The binder covered a largely hydrophobic patch of helices and loops, edged by basic side chains, on the putative 4Fe-S electron transfer subunit of nitrite reductase from a Syntrophomonadaceae bacterium.

Target sequence: MKVISIPEYCLGCGLCEIYCAAQHDGYDGNVLKAYKRGQPAPRSGLIKFSHISWLNTCMNCNDAPCLNACISGAVRRDENGIIYIDENRCVQCYTCVMVCPYGHAQPSGKSGRIIKCDLCRDSSGSPACVSHCPNGALKLLQGGAEQ

Starting design, a helical minibinder of 77 residues: PPSRRMAEAHLNFLHEVIQQAEEDEEDPPEANREAMIQIIRLVIDILRRIDPEYIDFVEDRLDPEHRELFRMVRRQQ

In silico complex, binder last:
Amino acid sequence: MKVISIPEYCLGCGLCEIYCAAQHDGYDGNVLKAYKRGQPAPRSGLIKFSHISWLNTCMNCNDAPCLNACISGAVRRDENGIIYIDENRCVQCYTCVMVCPYGHAQPSGKSGRIIKCDLCRDSSGSPACVSHCPNGALKLLQGGAEQ
Amino acid sequence: PPSRRMAEAHLNFLHEVIQQAEEDEEDPPEANREAMIQIIRLVIDILRRIDPEYIDFVEDRLDPEHRELFRMVRRQQ
Repeated sequence: MKVISIPEYCLGCGLCEIYCAAQHDGYDGNVLKAYKRGQPAPRSGLIKFSHISWLNTCMNCNDAPCLNACISGAVRRDENGIIYIDENRCVQCYTCVMVCPYGHAQPSGKSGRIIKCDLCRDSSGSPACVSHCPNGALKLLQGGAEQ
Repeated sequence: PPSRRMAEAHLNFLHEVIQQAEEDEEDPPEANREAMIQIIRLVIDILRRIDPEYIDFVEDRLDPEHRELFRMVRRQQ
């Protein structure tokens, strides 16, 4: 399972990042609260290169370097195949950040905690980025990780 | 057109944030106003980068209170 970006449809507007940040960290989709109480911390980054843009989302790799490298057991795969970070186990060694070839695990802002796209696994429905793209540039693929 | 869909999505985004501010019972109005200013600045920056002719489209469709706030932020940029 993964989100793919279709650069041809991406307008570079960034709503995906905004709603991603608001969907996490206990804000429950409340954008105003996210901006008042902290610095918004999106789990996926919008990449801009020249006139092209796309959202850099986690691939949920079958042979995942971040999962294999995590010595504390904080990086885990759930029953749906979604890779996530259990912050209660994480010791912030940053090895997962260094080994991901795509840059999907990153330090978060001022706290330095490690964040990664988790496909909004703790909420029902489509990922926040997919739901809020105004031009259909993001698609959820249920079996994308299997190839 | 894609730029119109993007502008409509940003207008809807602002309306949602405005509703969140109206429903907020936890914080003083000044904190909500400061956050609203930051969010409006973000929207203006995005519209300028992608399609500046839609800035008027968004501004004109806000309620009078937030339209004036939008104009104030727009003048400062």

All structures and binding effects described here were computed, not measured, and would have to be confirmed by experiment.

The first candidate carried Gln20Val in binder helix 1, where the glutamine lay against target Asn30 and Leu32 and hydrogen-bonded to the backbone of Val31 and Leu32. The replacement was predicted to be neutral, so the starting sequence remained the working design. Valine kept only the Leu32 contact, and small shifts elsewhere in the interface may have offset the lost hydrogen bonds.

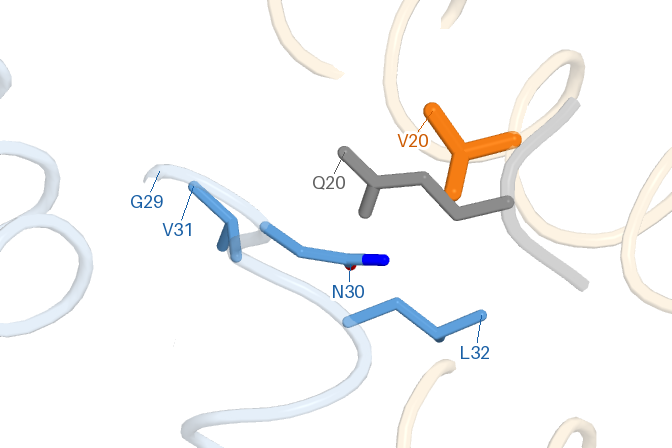
Gln20Val beside target Gly29, Asn30, Val31 and Leu32, with the old side chain in gray, the new one in orange and target residues in blue. Dashes in these pictures mark polar contacts in a single prediction; the text follows the consensus of the predictions, so the two can differ.

In helix 2, Ile39Lys replaced a side chain resting on target Leu32 and Tyr35. Predicted affinity decreased. Lysine reached Tyr35 but not Leu32, and binder Val17 and Leu42 also lost hydrophobic contacts, suggesting that a charged group fitted this nonpolar region poorly.

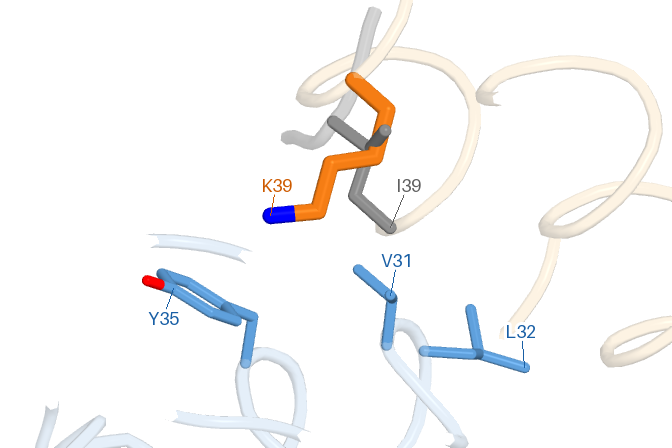
Ile39Lys with target Val31, Leu32 and Tyr35.

Arg5Phe and Ala21Leu were tested together. The arginine had hydrogen-bonded to target Asn135, while the alanine only grazed target Leu32. The pair was predicted to weaken binding greatly. Leu21 settled against Leu32, but Phe5 found no stable partner. The lost hydrogen bond was a plausible cause, although the two effects could not be separated.

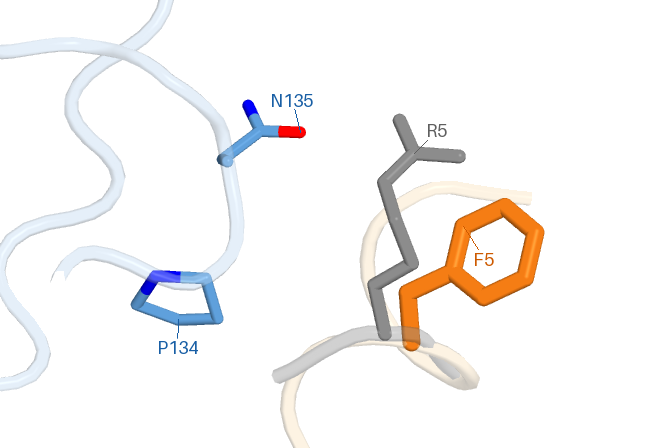
Arg5Phe near target Pro134 and Asn135.

Glu59Gln and Asp60Asn converted two acids in helix 3 to amides, at positions with no lasting target contact. Predicted affinity increased, and this candidate became the working design. Neither amide engaged the target, so contacts did not explain the gain, and neither replacement could be credited alone.

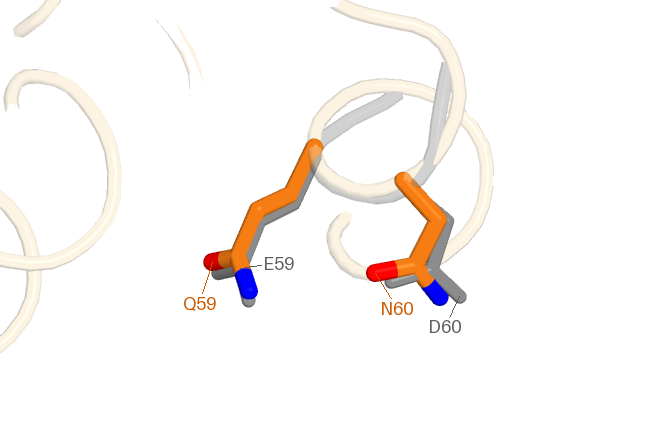
Glu59Gln and Asp60Asn, with no target residue close enough to be drawn.

The next candidate combined Glu16Lys with Asp24His. Glu16 had hydrogen-bonded to target Tyr19, and Asp24, in the loop after helix 1, had formed a salt bridge with target Lys36. A large decrease in predicted affinity followed. Lys16 merely brushed Tyr19, and His24 scarcely reached target Asn30 and Lys36. Removing carboxylates that suited a tyrosine hydroxyl and a lysine amine probably accounted for the loss, in unknown proportions.

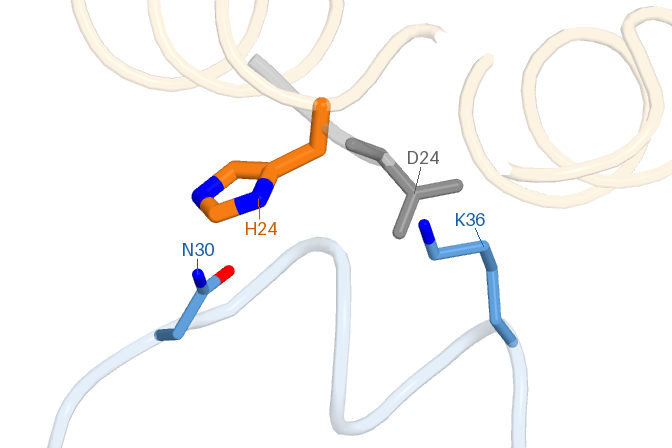
Asp24His alongside target Asn30 and Lys36.

Ala31Gln lengthened a helix 2 residue that was in marginal contact with target Lys36. Predicted affinity was essentially unchanged, and alanine was retained. The glutamine did lie against Lys36, but extra contact at this edge apparently added little.

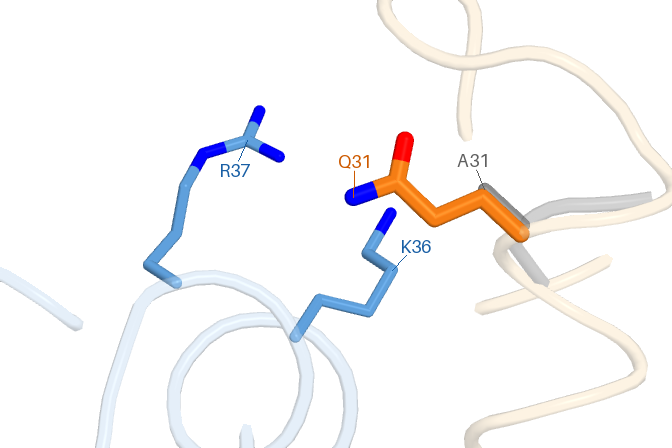
Ala31Gln with target Lys36 and Arg37.

At the neighbouring binder position, Asn32Glu altered a hydrogen-bond partner of target Lys36. It was predicted to be strongly deleterious. Glutamate touched target Leu32 and Lys36 without forming a hydrogen bond or salt bridge, and binder Gln20 no longer packed against Leu32. The geometry of the shorter amide seemed to matter more than a complementary charge.

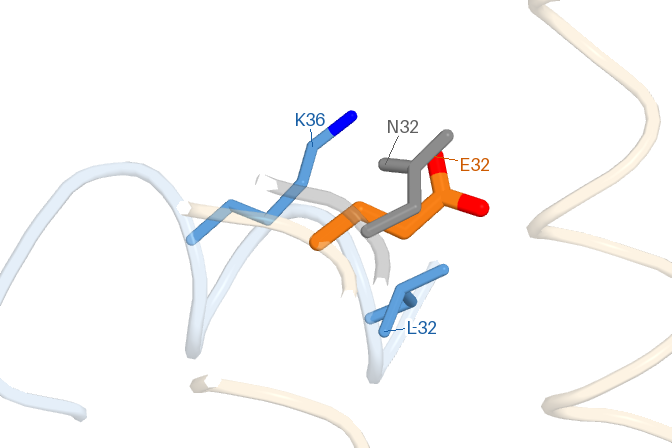
Asn32Glu beside target Leu32 and Lys36.

His15Leu changed a helix 1 residue that had no persistent partner on the target. The replacement was predicted to weaken binding. Leucine likewise made no stable contact, and although binder Pro2 lost its hold on target Leu11, the cause remained unclear.

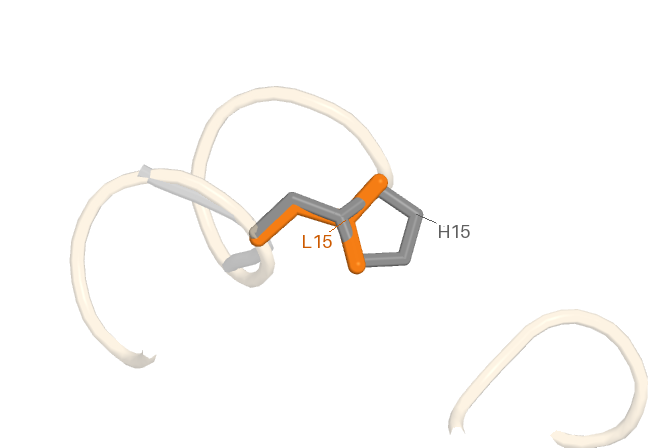
His15Leu, with no target residue near enough to be shown.

Asp27Glu added a methylene group to a loop residue that formed salt bridges with target Lys36 and Arg37. Predicted affinity decreased sharply. Glutamate still leaned on Lys36, but the bridges were gone, probably because the longer side chain put the same charge in a less suitable place.

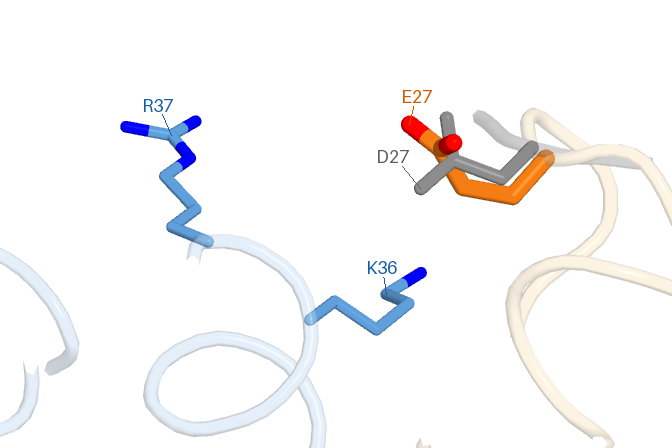
Asp27Glu with target Lys36 and Arg37.

Phe13Trp was paired with Arg49Asn. The phenylalanine sat among target Leu15, Ile18, Tyr19 and Val31, and the arginine lay near the like charge of target Lys48. Together they were predicted to be highly deleterious. Tryptophan kept the same neighbours, Asn49 had no stable target contact, and binder Gln20 lost its hydrogen bond to the target Val31 backbone. Crowding by the larger ring, the shorter reach of asparagine, or both could have been responsible.

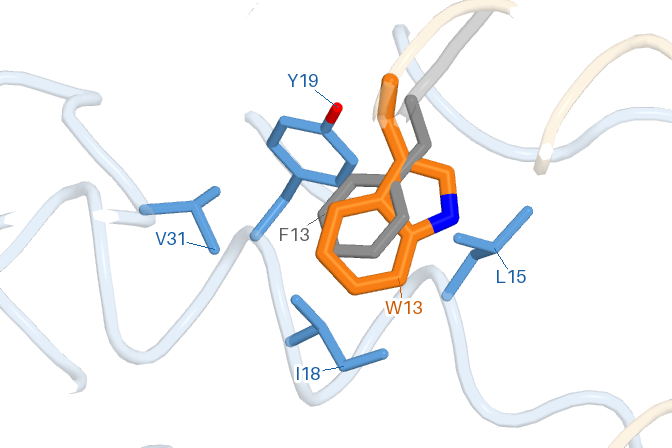
Phe13Trp among target Leu15, Ile18, Tyr19 and Val31.

Arg5Asp reversed the charge of the residue that hydrogen-bonded to target Asn135. Binding was predicted to weaken. Like phenylalanine before it, aspartate failed to engage the target, and binder Pro2 also parted from target Leu11. Both variants were consistent with a preference for a long hydrogen-bond donor here.

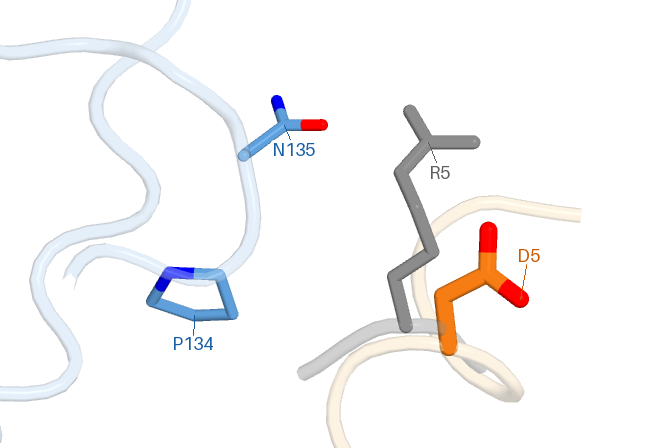
Arg5Asp near target Pro134 and Asn135.

Ala31Glu returned to the alanine at the fringe of target Lys36. This replacement was predicted to be deleterious. Glutamate rested on the lysine, as glutamine had, and formed no salt bridge. Because the similarly sized amide was tolerated, the penalty probably came from charge, perhaps through repulsion from the binder's acidic loop.

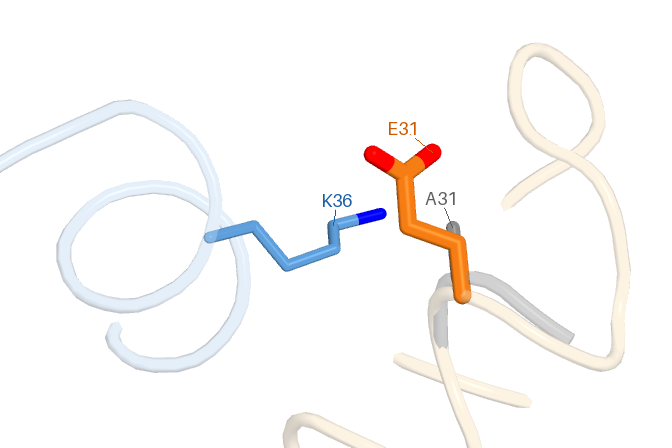
Ala31Glu beside target Lys36.

In helix 1, His10Leu replaced a residue in contact with target Cys13 and Leu15. It was predicted to strengthen binding and was added to the working design. Leucine retained only the Leu15 contact, so the benefit may have come from placing a nonpolar side chain, in place of a polar ring, against a hydrophobic surface.

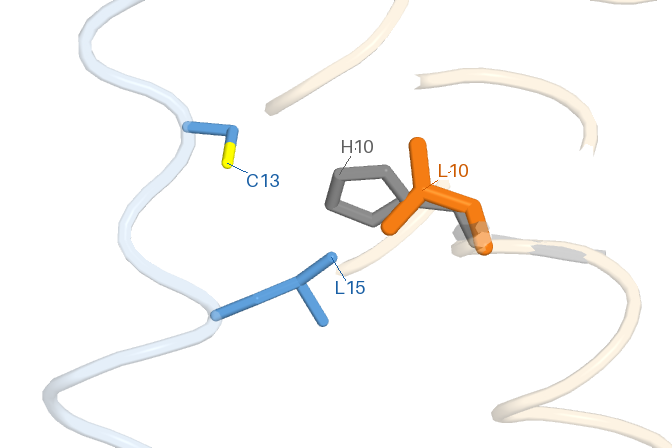
His10Leu with target Cys13 and Leu15.

Arg49Tyr was then tested on this background, in which the arginine hydrogen-bonded to the backbone of target Gly12 while lying close to target Lys48. The candidate showed a decrease in predicted affinity. Tyrosine packed against both residues but lacked the hydrogen bond, whose loss apparently outweighed any relief of charge repulsion.

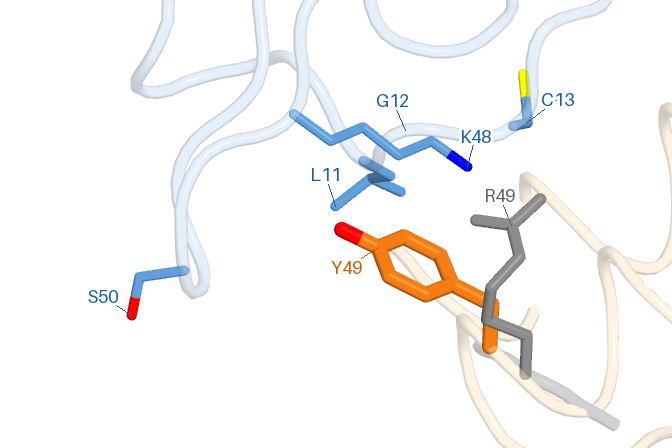
Arg49Tyr near target Leu11, Gly12, Cys13, Lys48 and Ser50.

Phe13Leu put a smaller, aliphatic side chain where the ring had met target Leu15, Ile18, Tyr19 and Val31. The replacement was predicted to be beneficial and was carried forward. Leucine kept all of these partners except Leu15. Binder Arg5 gained packing and a backbone hydrogen bond with target Pro134, while binder Ala9 lost contact with that proline. The smaller residue may have let helix 1 seat more favourably.

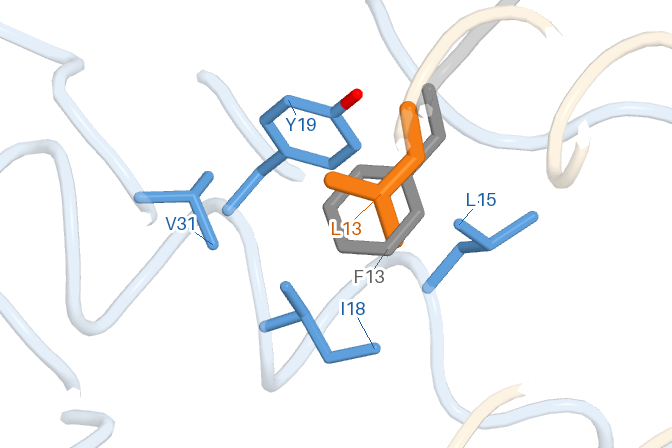
Phe13Leu among target Leu15, Ile18, Tyr19 and Val31.

Glu26Tyr altered a loop residue that, in the working design, formed a salt bridge with target Arg37. The predicted effect was neutral, and glutamate was kept. Tyrosine made no lasting target contact, while binder Ala35 gained one with target Tyr35, suggesting that this bridge was either dispensable or compensated.

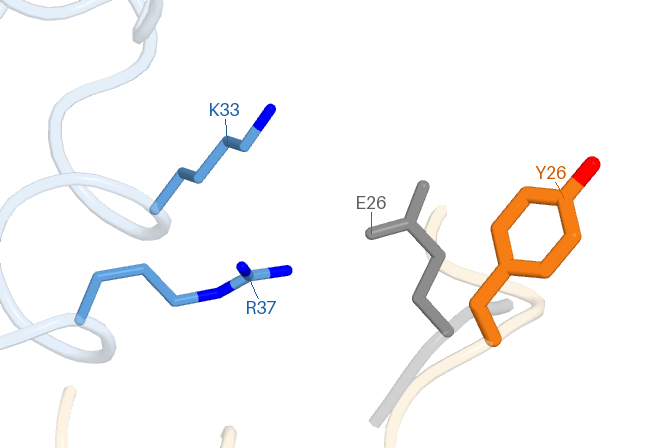
Glu26Tyr with target Lys33 and Arg37.

The best design overall carried His10Leu, Phe13Leu, Glu59Gln and Asp60Asn. Its predicted affinity was far higher than that of the starting design, and its interface was modelled with confidence.

Final sequence: PPSRRMAEALLNLLHEVIQQAEEDEEDPPEANREAMIQIIRLVIDILRRIDPEYIDFVQNRLDPEHRELFRMVRRQQ

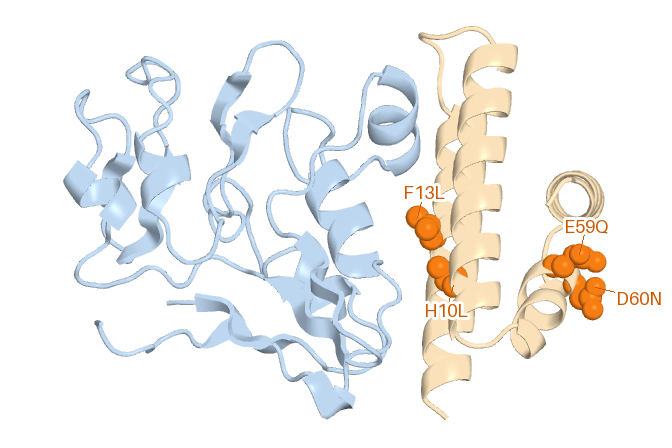
The whole final complex, with the target in pale blue, the binder in pale orange and side chains that differ from the start as orange spheres.

Taken together, the predictions favoured a binder with an aliphatic centre. Leucines at binder positions 10 and 13 covered target Leu15, Ile18, Tyr19 and Val31, and binder Ile39 covered target Leu32 and Tyr35. Binder Val17, Leu42, Ile46 and Ile50 extended this face but were not varied. Around it, the models preferred polar side chains of particular length: Arg5 for target Pro134 and Asn135, Arg49 for the target Gly12 backbone, Asn32 for target Lys36, and the short Asp27 for target Lys36 and Arg37. Binder Glu16 and Asp24 were supported only as a pair, as were the amides at positions 59 and 60, whereas positions 20 and 26 each tolerated the replacement tried.

The predictions argued against lysine at binder position 39, leucine at 15 and the loss of either interface arginine, and, less certainly, against a bulkier ring at 13. They also disfavoured glutamate at 27, 31 or 32, where an acid could lie against target Lys36 without forming a salt bridge.